How does a small protein hold on to a surface built largely of strands, where charged side chains sit right beside greasy ones? Covering a nonpolar group pays, while covering a charge costs it its water, and a binder has to balance the two. Our target is an invasion associated locus B family protein from Sphingobium, and our binder is a 63-residue minibinder. Every structure and every effect on binding that I describe comes from computation, not experiment.

Here is the target: MNRYSSMSLLTAAAILLIAPVQAAEPAAAPESRVQHGDWTLLCSPRDALPPCELAQAVTDRAGGKPVMRLSIAYGGKDDRYGVQFEVPTGIFVQGDVPVRLGEGQPLPGFRVTRCETTGCFIDRIMARKELDPFFGSEKGAIALRTSAGEPMVIPLSFKGFADGMRAMEERNRTWAKGKGGKADAAPSRP

And here is the starting binder: MEGLTADELIKKHFKDGKSLFSKIFKNVPPFPEDVKVLNKDDFKDLDLTEDEIIQFIKDLVLS

Co-folded model of the target and the binder:
């Protein structure tokens, strides 16, 4: 037995380059869109929700097929952040999803929380301290398994993350301390 | 009180479809066949992030 099958050329995950955010289209017309390295900051003033969200998206080597989106947002009321991956369907969903940043420890606590017809989502709440590895690294990865059990590794970039986070935090924190962000308000008012 | 807790943010912003980014998968996607399945030997030339990925796969996904 024993095949060292051709070690094939390292053709795959190393080749999933982080492309500009072509795969993550805005859900609504944003008031502003600012690129911070490989991260896109979208801001649109909203009465009951924070105005800004920071995200990166990865497409396949050909650049036309989306593979992953990672978003983060801050609500201003506690020192914690909402983090969401959007990943393909057809994956094994039990257990933790491995996420690693740079040479640091793997980040625990990512799990598929919901799958829809078109994609699966990993939602997680992270304290500001738990985000330290995002600031200390330029590269990372998320590893998924197909339903057949084969691993799929998708690269992450943190180039520009610190600047994007600072901008998102400043704007969302200002919104939370002002008139916006009234989570206990009944219907929004015009 | 001002702002949203992270729990409210997850529910009202991310889960209720109010993310500022559209969902990226518009059709029922096939598994993306051009994303290669790798084992730890495939990462030898990618030592920064990929060294971390190799350890990661070794620990959690592959042996």
């Amino acid at each position: 037995m024993n095949r060292y099958s051709s070690m094939s050329l390292l053709t795959a995950a190393a080749i999933l380059l982080i492309a500009p955010v072509q795969a993550a289209e805005p859900a609504a017309a944003p008031e502003s869109r600012v690129q911070h390295g490989d991260w896109t900051l979208l801001c649109s003033p909203r009465d009951a929700l924070p105005p800004c969200e920071l995200a990166q998206a990865v497409t396949d080597r050909a650049g036309g097929k989306p593979v992953m989106r990672l978003s983060i947002a801050y609500g201003g009321k506690d020192d914690r952040y909402g983090v969401q991956f959007e990943v393909p369907t057809g994956i094994f969903v039990q257990g933790d999803v491995p996420v690693r940043l740079g040479e640091g420890q793997p980040l625990p606590g990512f799990r598929v929380t919901r799958c829809e017809t078109t994609g699966c989502f990993i939602d997680r709440i992270m304290a500001r301290k738990e985000l330290d590895p995002f600031f200390g690294s330029e590269k990372g990865a998320i590893a998924l398994r197909t339903s057949a059990g084969e691993p799929m590794v998708i690269p992450l970039s943190f180039k520009g993350f610190a600047d994007g986070m600072r901008a998102m935090e400043e704007r969302n924190r200002t919104w939370a301390k002002g008139k916006g962000g009234k989570a206990d308000a009944a219907p929004s008012r015009p | 009180m001002e702002g949203l807790t992270a729990d409210e943010l997850i529910k009202k912003h991310f889960k209720d479809g109010k993310s500022l980014f559209s969902k990226i998968f518009k059709n029922v996607p096939p598994f993306p066949e051009d994303v290669k399945v790798l084992n730890k030997d495939d990462f030898k030339d990618l030592d920064l992030t990929e060294d971390e990925i190799i350890q990661f796969i070794k620990d959690l996904v592959l042996s």

At the outset, the model cannot place this binder on the target with confidence. Substitutions always refer to the binder, and each design is built on the best design so far.

We begin with D7M, and with it the predicted hold on the target loosens. A negative charge in the binder's first helix gives way to a flexible, nonpolar side chain. Neither version has a reliable pose, so contacts cannot tell us why. We keep the starting sequence.

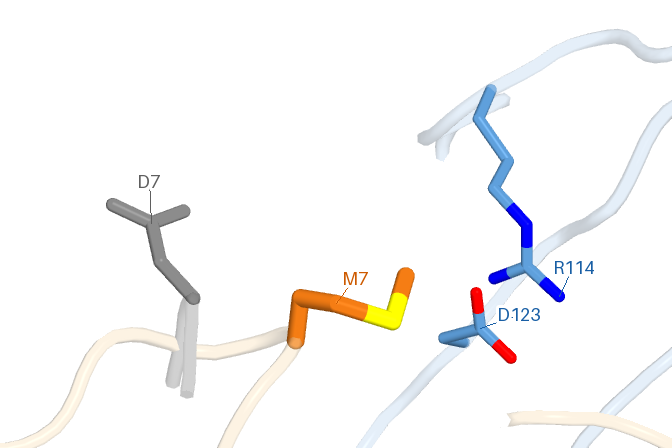
D7M near the target's R114 and D123, with the old side chain gray, the new one orange and target residues blue. Here and below, any dashes link polar atoms that lie close in one sampled model; the text counts only contacts that most of the models share.

Next is L4H+F43Q, which is computed to underperform the starting design. Both substitutions trade a hydrophobic side chain for a more polar one, in the opening loop and the third helix. The placement stays uncertain, and we cannot separate their effects.

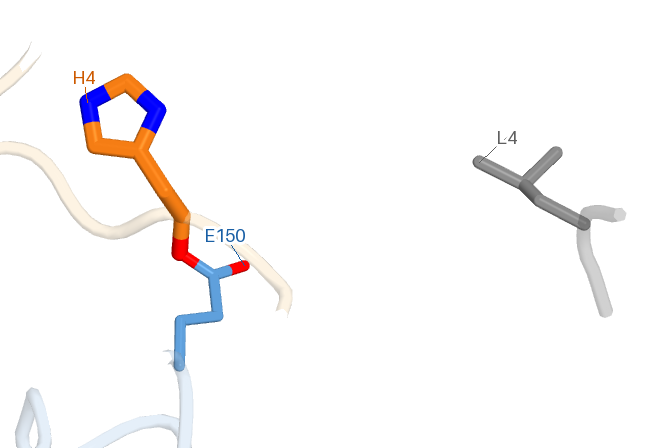
L4H, shown with the target's E150.

In the M1I+L9F+P32D+F56M variant, the modelled hold is weaker. These substitutions span the chain, from its tip through the first helix and the strand to the fourth helix. Again there is no dependable interface to interpret, and we leave them behind.

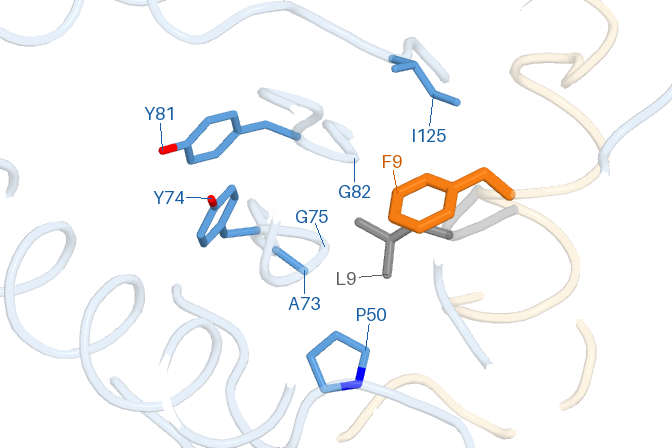
L9F among the target's P50, A73, Y74 and I125.

Now take F56D alone. With it, the predicted hold tightens. Where the phenylalanine version could not be placed, we now have a pose, and the aspartate in the fourth helix lies against the target's R100 and forms a salt bridge. Methionine here, in other company, brought no such gain, so pairing with that positive charge is a plausible explanation. This becomes the best design so far.

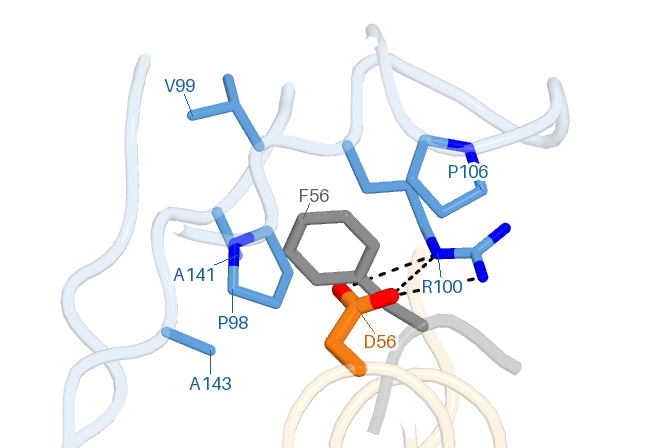
F56D with the target's R100, P98 and P106.

On that background, I24F+K58F is predicted to fall short. The binder's I24, in the second helix, had rested on the target's P66, while its K58, in the fourth, had no lasting partner. With both rings installed the pose becomes uncertain, and we cannot say which is responsible. We stay with F56D alone.

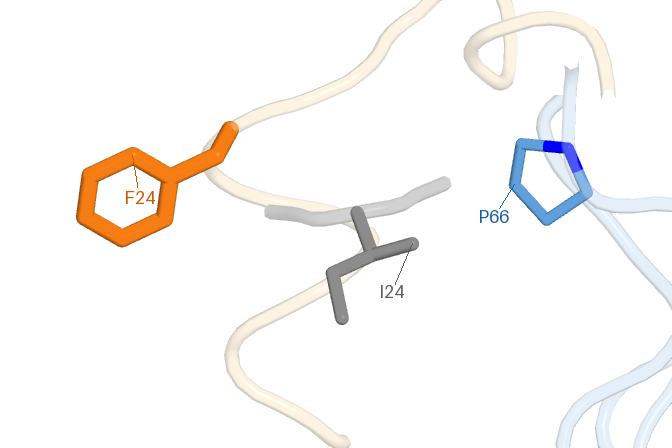
I24F beside the target's P66.

In the D7R+L20F variant, the predicted hold is far weaker, and the model no longer settles on a pose. The binder's D7 had formed a salt bridge with the target's R80, so arginine would put like charges face to face. The binder's L20, in the second helix, had nestled against the target's L42, R46, C52 and E53, where a rigid ring may not fit. Either could account for the loss.

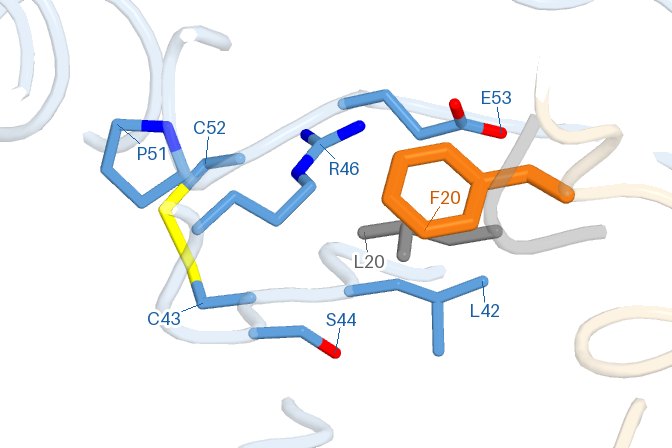
L20F among the target's L42, R46, C52 and E53.

Introduce F14S+L46I, and the modelled grip loosens sharply, again leaving no trustworthy pose. The binder's F14, in the first helix, had covered the target's S71, A73, G82 and Q84. Small residues like these leave room for a ring, and serine cannot fill it. I suspect that loss, but the binder's L46 had also packed against the target's K139 and P155, and isoleucine branches differently, so the blame stays shared.

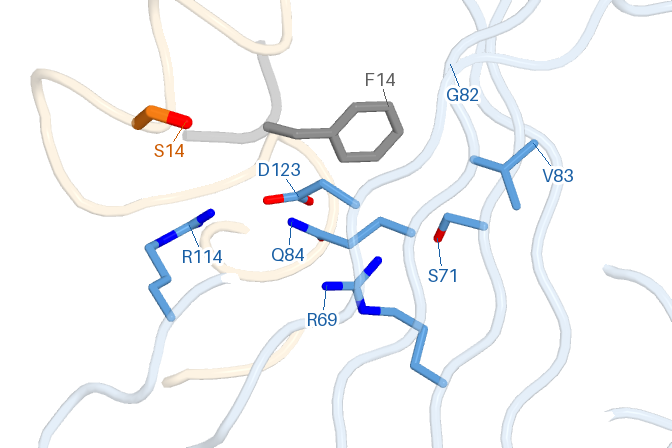
F14S with the target's S71, G82 and Q84.

The set F21Y+E33Y+L38Y+K58F is computed to outperform the best design so far, and the pose shifts. On the binder's strand, Y33 reaches the target's V58, where glutamate had no steady contact. The binder's F58 likewise finds partners that lysine lacked: the target's P98, R100, A141 and A143, a patch whose nonpolar surfaces should suit a ring.

The binder's Y21 keeps the target's L42 and R69, leaves T40, E53 and A55, and picks up A57. The binder's Y38 only grazes the target's P151 and V153, giving up leucine's backbone hydrogen bond to V153 and its packing on I154. Elsewhere, the binder's D34 gains a salt bridge with the target's R61, while the binder's I24 and F25 lose contacts. No single substitution can claim the gain, and all four go forward. Notice that K58F has now appeared in both a losing set and a winning one.

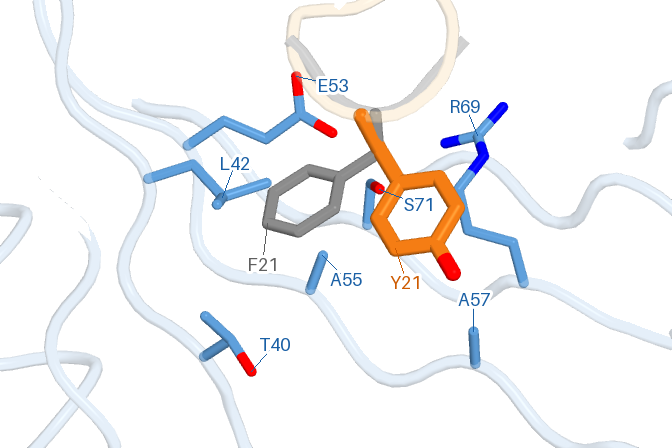
F21Y with the target's L42, A55, A57 and R69.

In the K40N+E50H variant, the predicted hold is probably weaker. At position 40, in the binder's third helix, asparagine still packs on the target's P151, as lysine did. At position 50, in the fourth, glutamate had a salt bridge with the target's R145, which histidine only brushes. Losing that charge pair is the likelier cause, though it is not tested alone. We keep neither substitution.

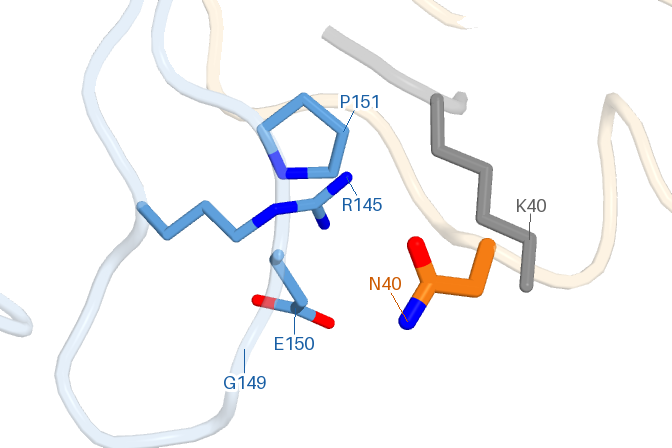
K40N near the target's R145, E150 and P151.

With A6R, the computed hold loosens drastically. This alanine in the binder's first helix sits against the target's R80 and I125, its backbone hydrogen bonded to the target's D78. With arginine, no clear pose survives. A long, positive side chain probably lacks room there, and it would also approach the charge on R80.

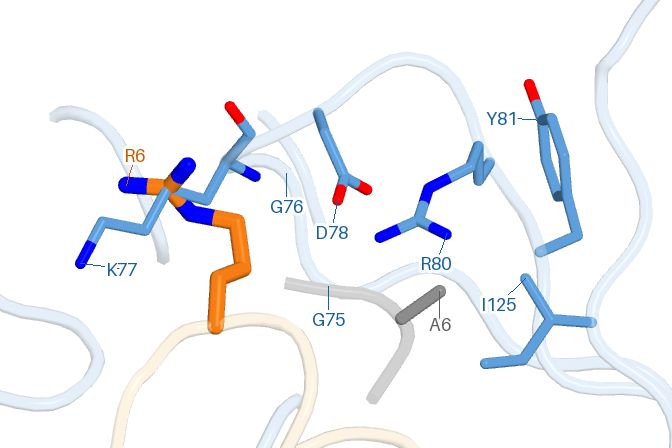
A6R with the target's D78, R80 and I125.

K36N, by prediction, underperforms the best design so far. This loop lysine had no regular partner, and asparagine actually gains a hydrogen bond to the target's R61. Meanwhile, among other small shifts, the binder's Y33 loses the target's V58. The contacts do not clearly explain the result, but they show that an added hydrogen bond need not improve a design.

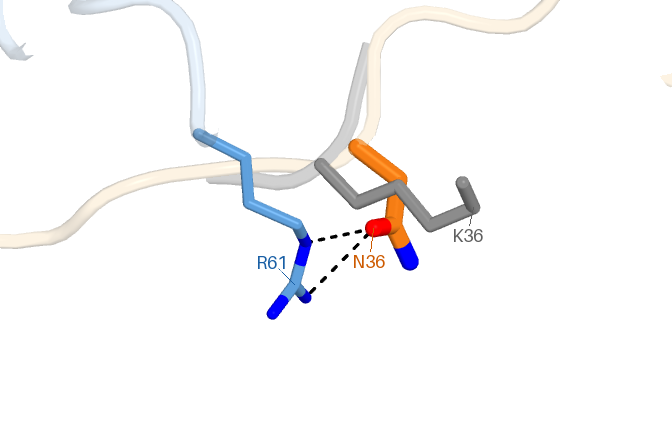
K36N beside the target's R61.

In the K40F variant, the modelled hold is stronger. Lysine packed only on the target's P151. Phenylalanine keeps that contact, spreads onto the target's R145 and E150, and its backbone hydrogen bonds to E150. Charged side chains have nonpolar stems, and a broad ring can plausibly lie across those stems and the proline together, as neither lysine nor asparagine did. We carry K40F forward.

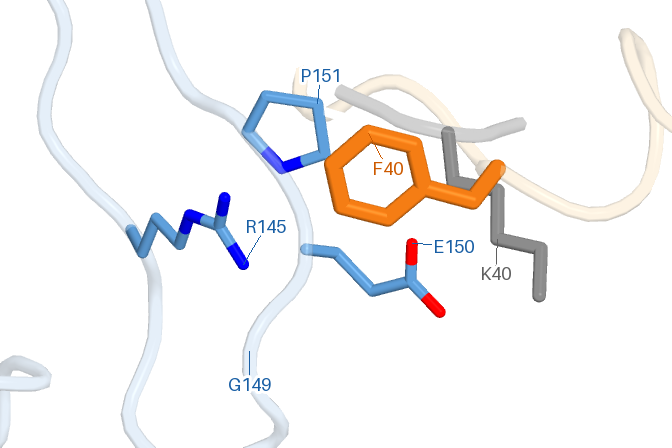
K40F with the target's R145, E150 and P151.

Make E2A, and the predicted hold stays about the same. Glutamate at the binder's tip only skims the target, around K77 and K179, and alanine skims its tail instead, around A185. Nearby, the binder's L4 loses its backbone pairing with the target's G75 and K77, while other contacts form. This tip seems to contribute little, and we keep the glutamate.

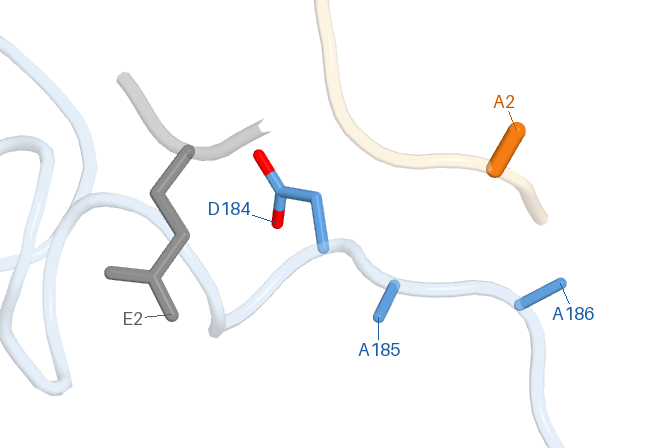
E2A near the target's D184, A185 and A186.

A6Y is computed to fall far below the best design so far. Tyrosine still touches the target's I125, but alanine's packing on R80 and backbone hydrogen bond to D78 are gone. The binder's L4 also loses its backbone pairing, though E2A tolerated that. Since both a charged and an aromatic replacement fare so poorly, size is the likely problem: the helix seems to need a close approach here.

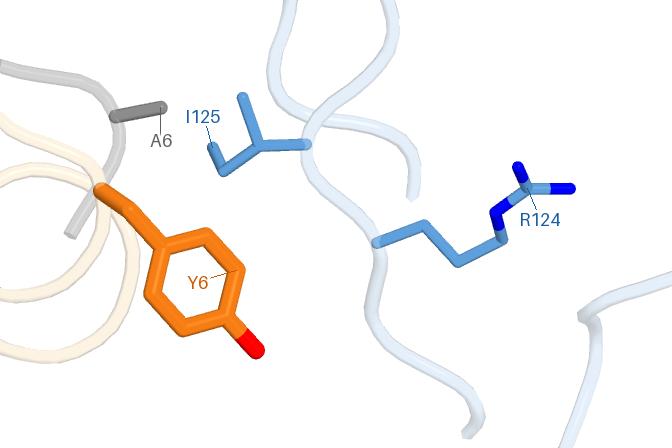
A6Y with the target's R124 and I125.

In the I10N variant, the predicted hold is weaker. One helical turn along, isoleucine packs on the target's G82, D123 and I125, and asparagine retains only I125. The binder's L9 gains contacts as its L4 and T5 lose some. A polar amide is presumably a poor replacement for a branched hydrocarbon on this patch, so isoleucine stays.

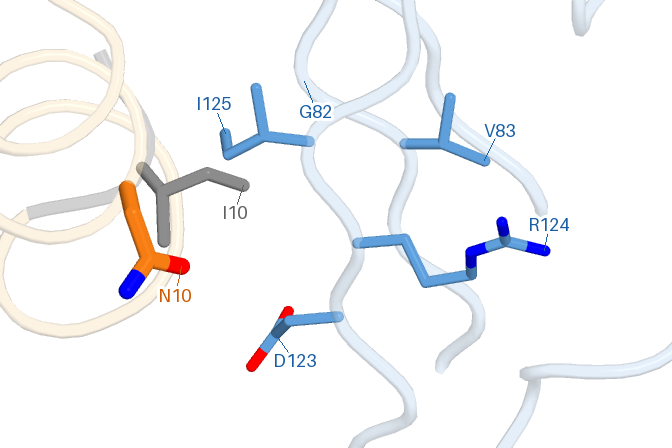
I10N with the target's G82, D123 and I125.

With M1D+I10Q+H13N+L62Y, the modelled hold loosens greatly. The binder's first residue hardly touches the target either way. Its Q10 keeps the target's D123 and I125 but loses G82. Its H13 had hydrogen bonded to the target's R46 and E53, and asparagine keeps only R46. At the far end, the binder's Y62 keeps leucine's bond to the target's K139 and adds hydrogen bonds to R100 and G102. The losses in the first helix may outweigh those additions, which would agree with I10N, but we cannot apportion the effect.

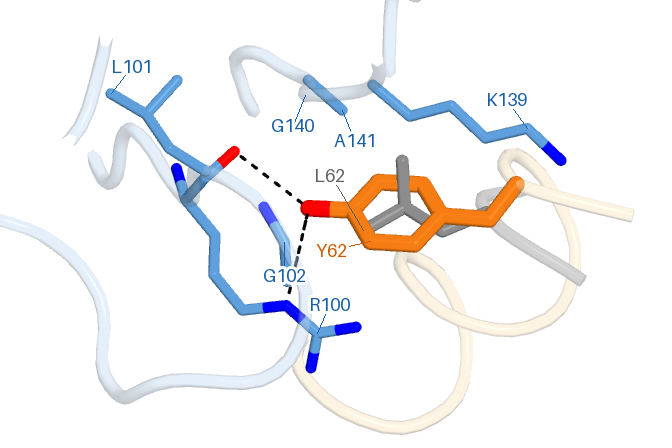
L62Y with the target's R100, G102, K139 and G140.

The pair I24F+F31V is predicted to outperform the best design so far by a wide margin. The binder's I24 had touched only the target's L42, whereas phenylalanine also reaches A28, A29, P30 and S44. On the binder's strand, V31 preserves the backbone pairing with the target's A57 and T59, and packs on the target's D38 and Q56 instead of V58. The binder's Y33 gains packing on the target's L156 and a hydrogen bond to the backbone of S157.

Valine favors strands, and its smaller size may let this one settle, but the two substitutions share the credit. Remember that I24F was part of a losing design when position 24 faced the target's P66. Its value may well depend on the pose and the accompanying substitutions.

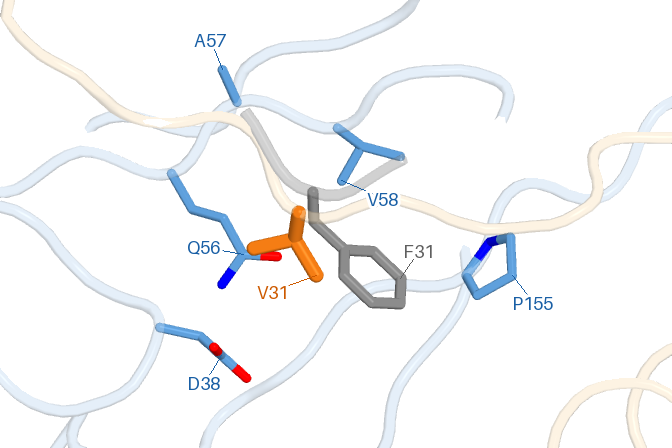
F31V with the target's D38, Q56, A57 and V58.

That design is the best overall. It carries F21Y+I24F+F31V+E33Y+L38Y+K40F+F56D+K58F, has a confidently modelled interface, and is predicted to bind far better than the start.

Here is its sequence: MEGLTADELIKKHFKDGKSLYSKFFKNVPPVPYDVKVYNFDDFKDLDLTEDEIIQDIFDLVLS

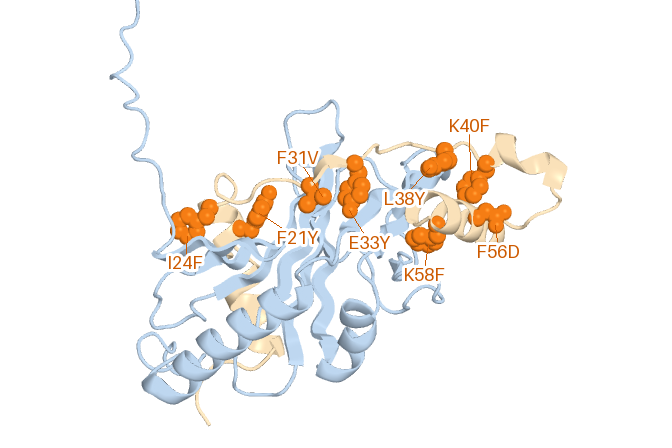
The final complex, with the target pale blue, the binder pale orange and the side chains that differ from the start as orange spheres.

So what does this target want? In the binder's first helix, the predictions favor a small residue at 6 and a branched hydrophobic one at 10, both against the target's I125. With less certainty, since the evidence comes from combined substitutions, they favor an acid at 7 for the target's R80, histidine at 13 for its R46 and E53, and a ring at 14 over its A73 and G82.

Further along the binder, they favor leucine at 20 and phenylalanine at 24 around the target's L42, and a strand with valine at 31 and tyrosine at 33, paired through its backbone with the target's A57, T59 and R61. Rings suit binder position 40, over the target's P151, and apparently 58, over its P98 and A143. Acids at binder positions 34, 50 and 59 meet the target's R61, R145 and R100. The binder's D56 helped when introduced, but in the final model it is D59 that pairs with R100.

The predictions argue against bulk at binder position 6 and polar amides at 10, and more tentatively against removing acids that face arginines or shrinking the ring at 14. They favor side chains that fit the local space and charge, and an extra hydrogen bond alone is no reason to keep a substitution.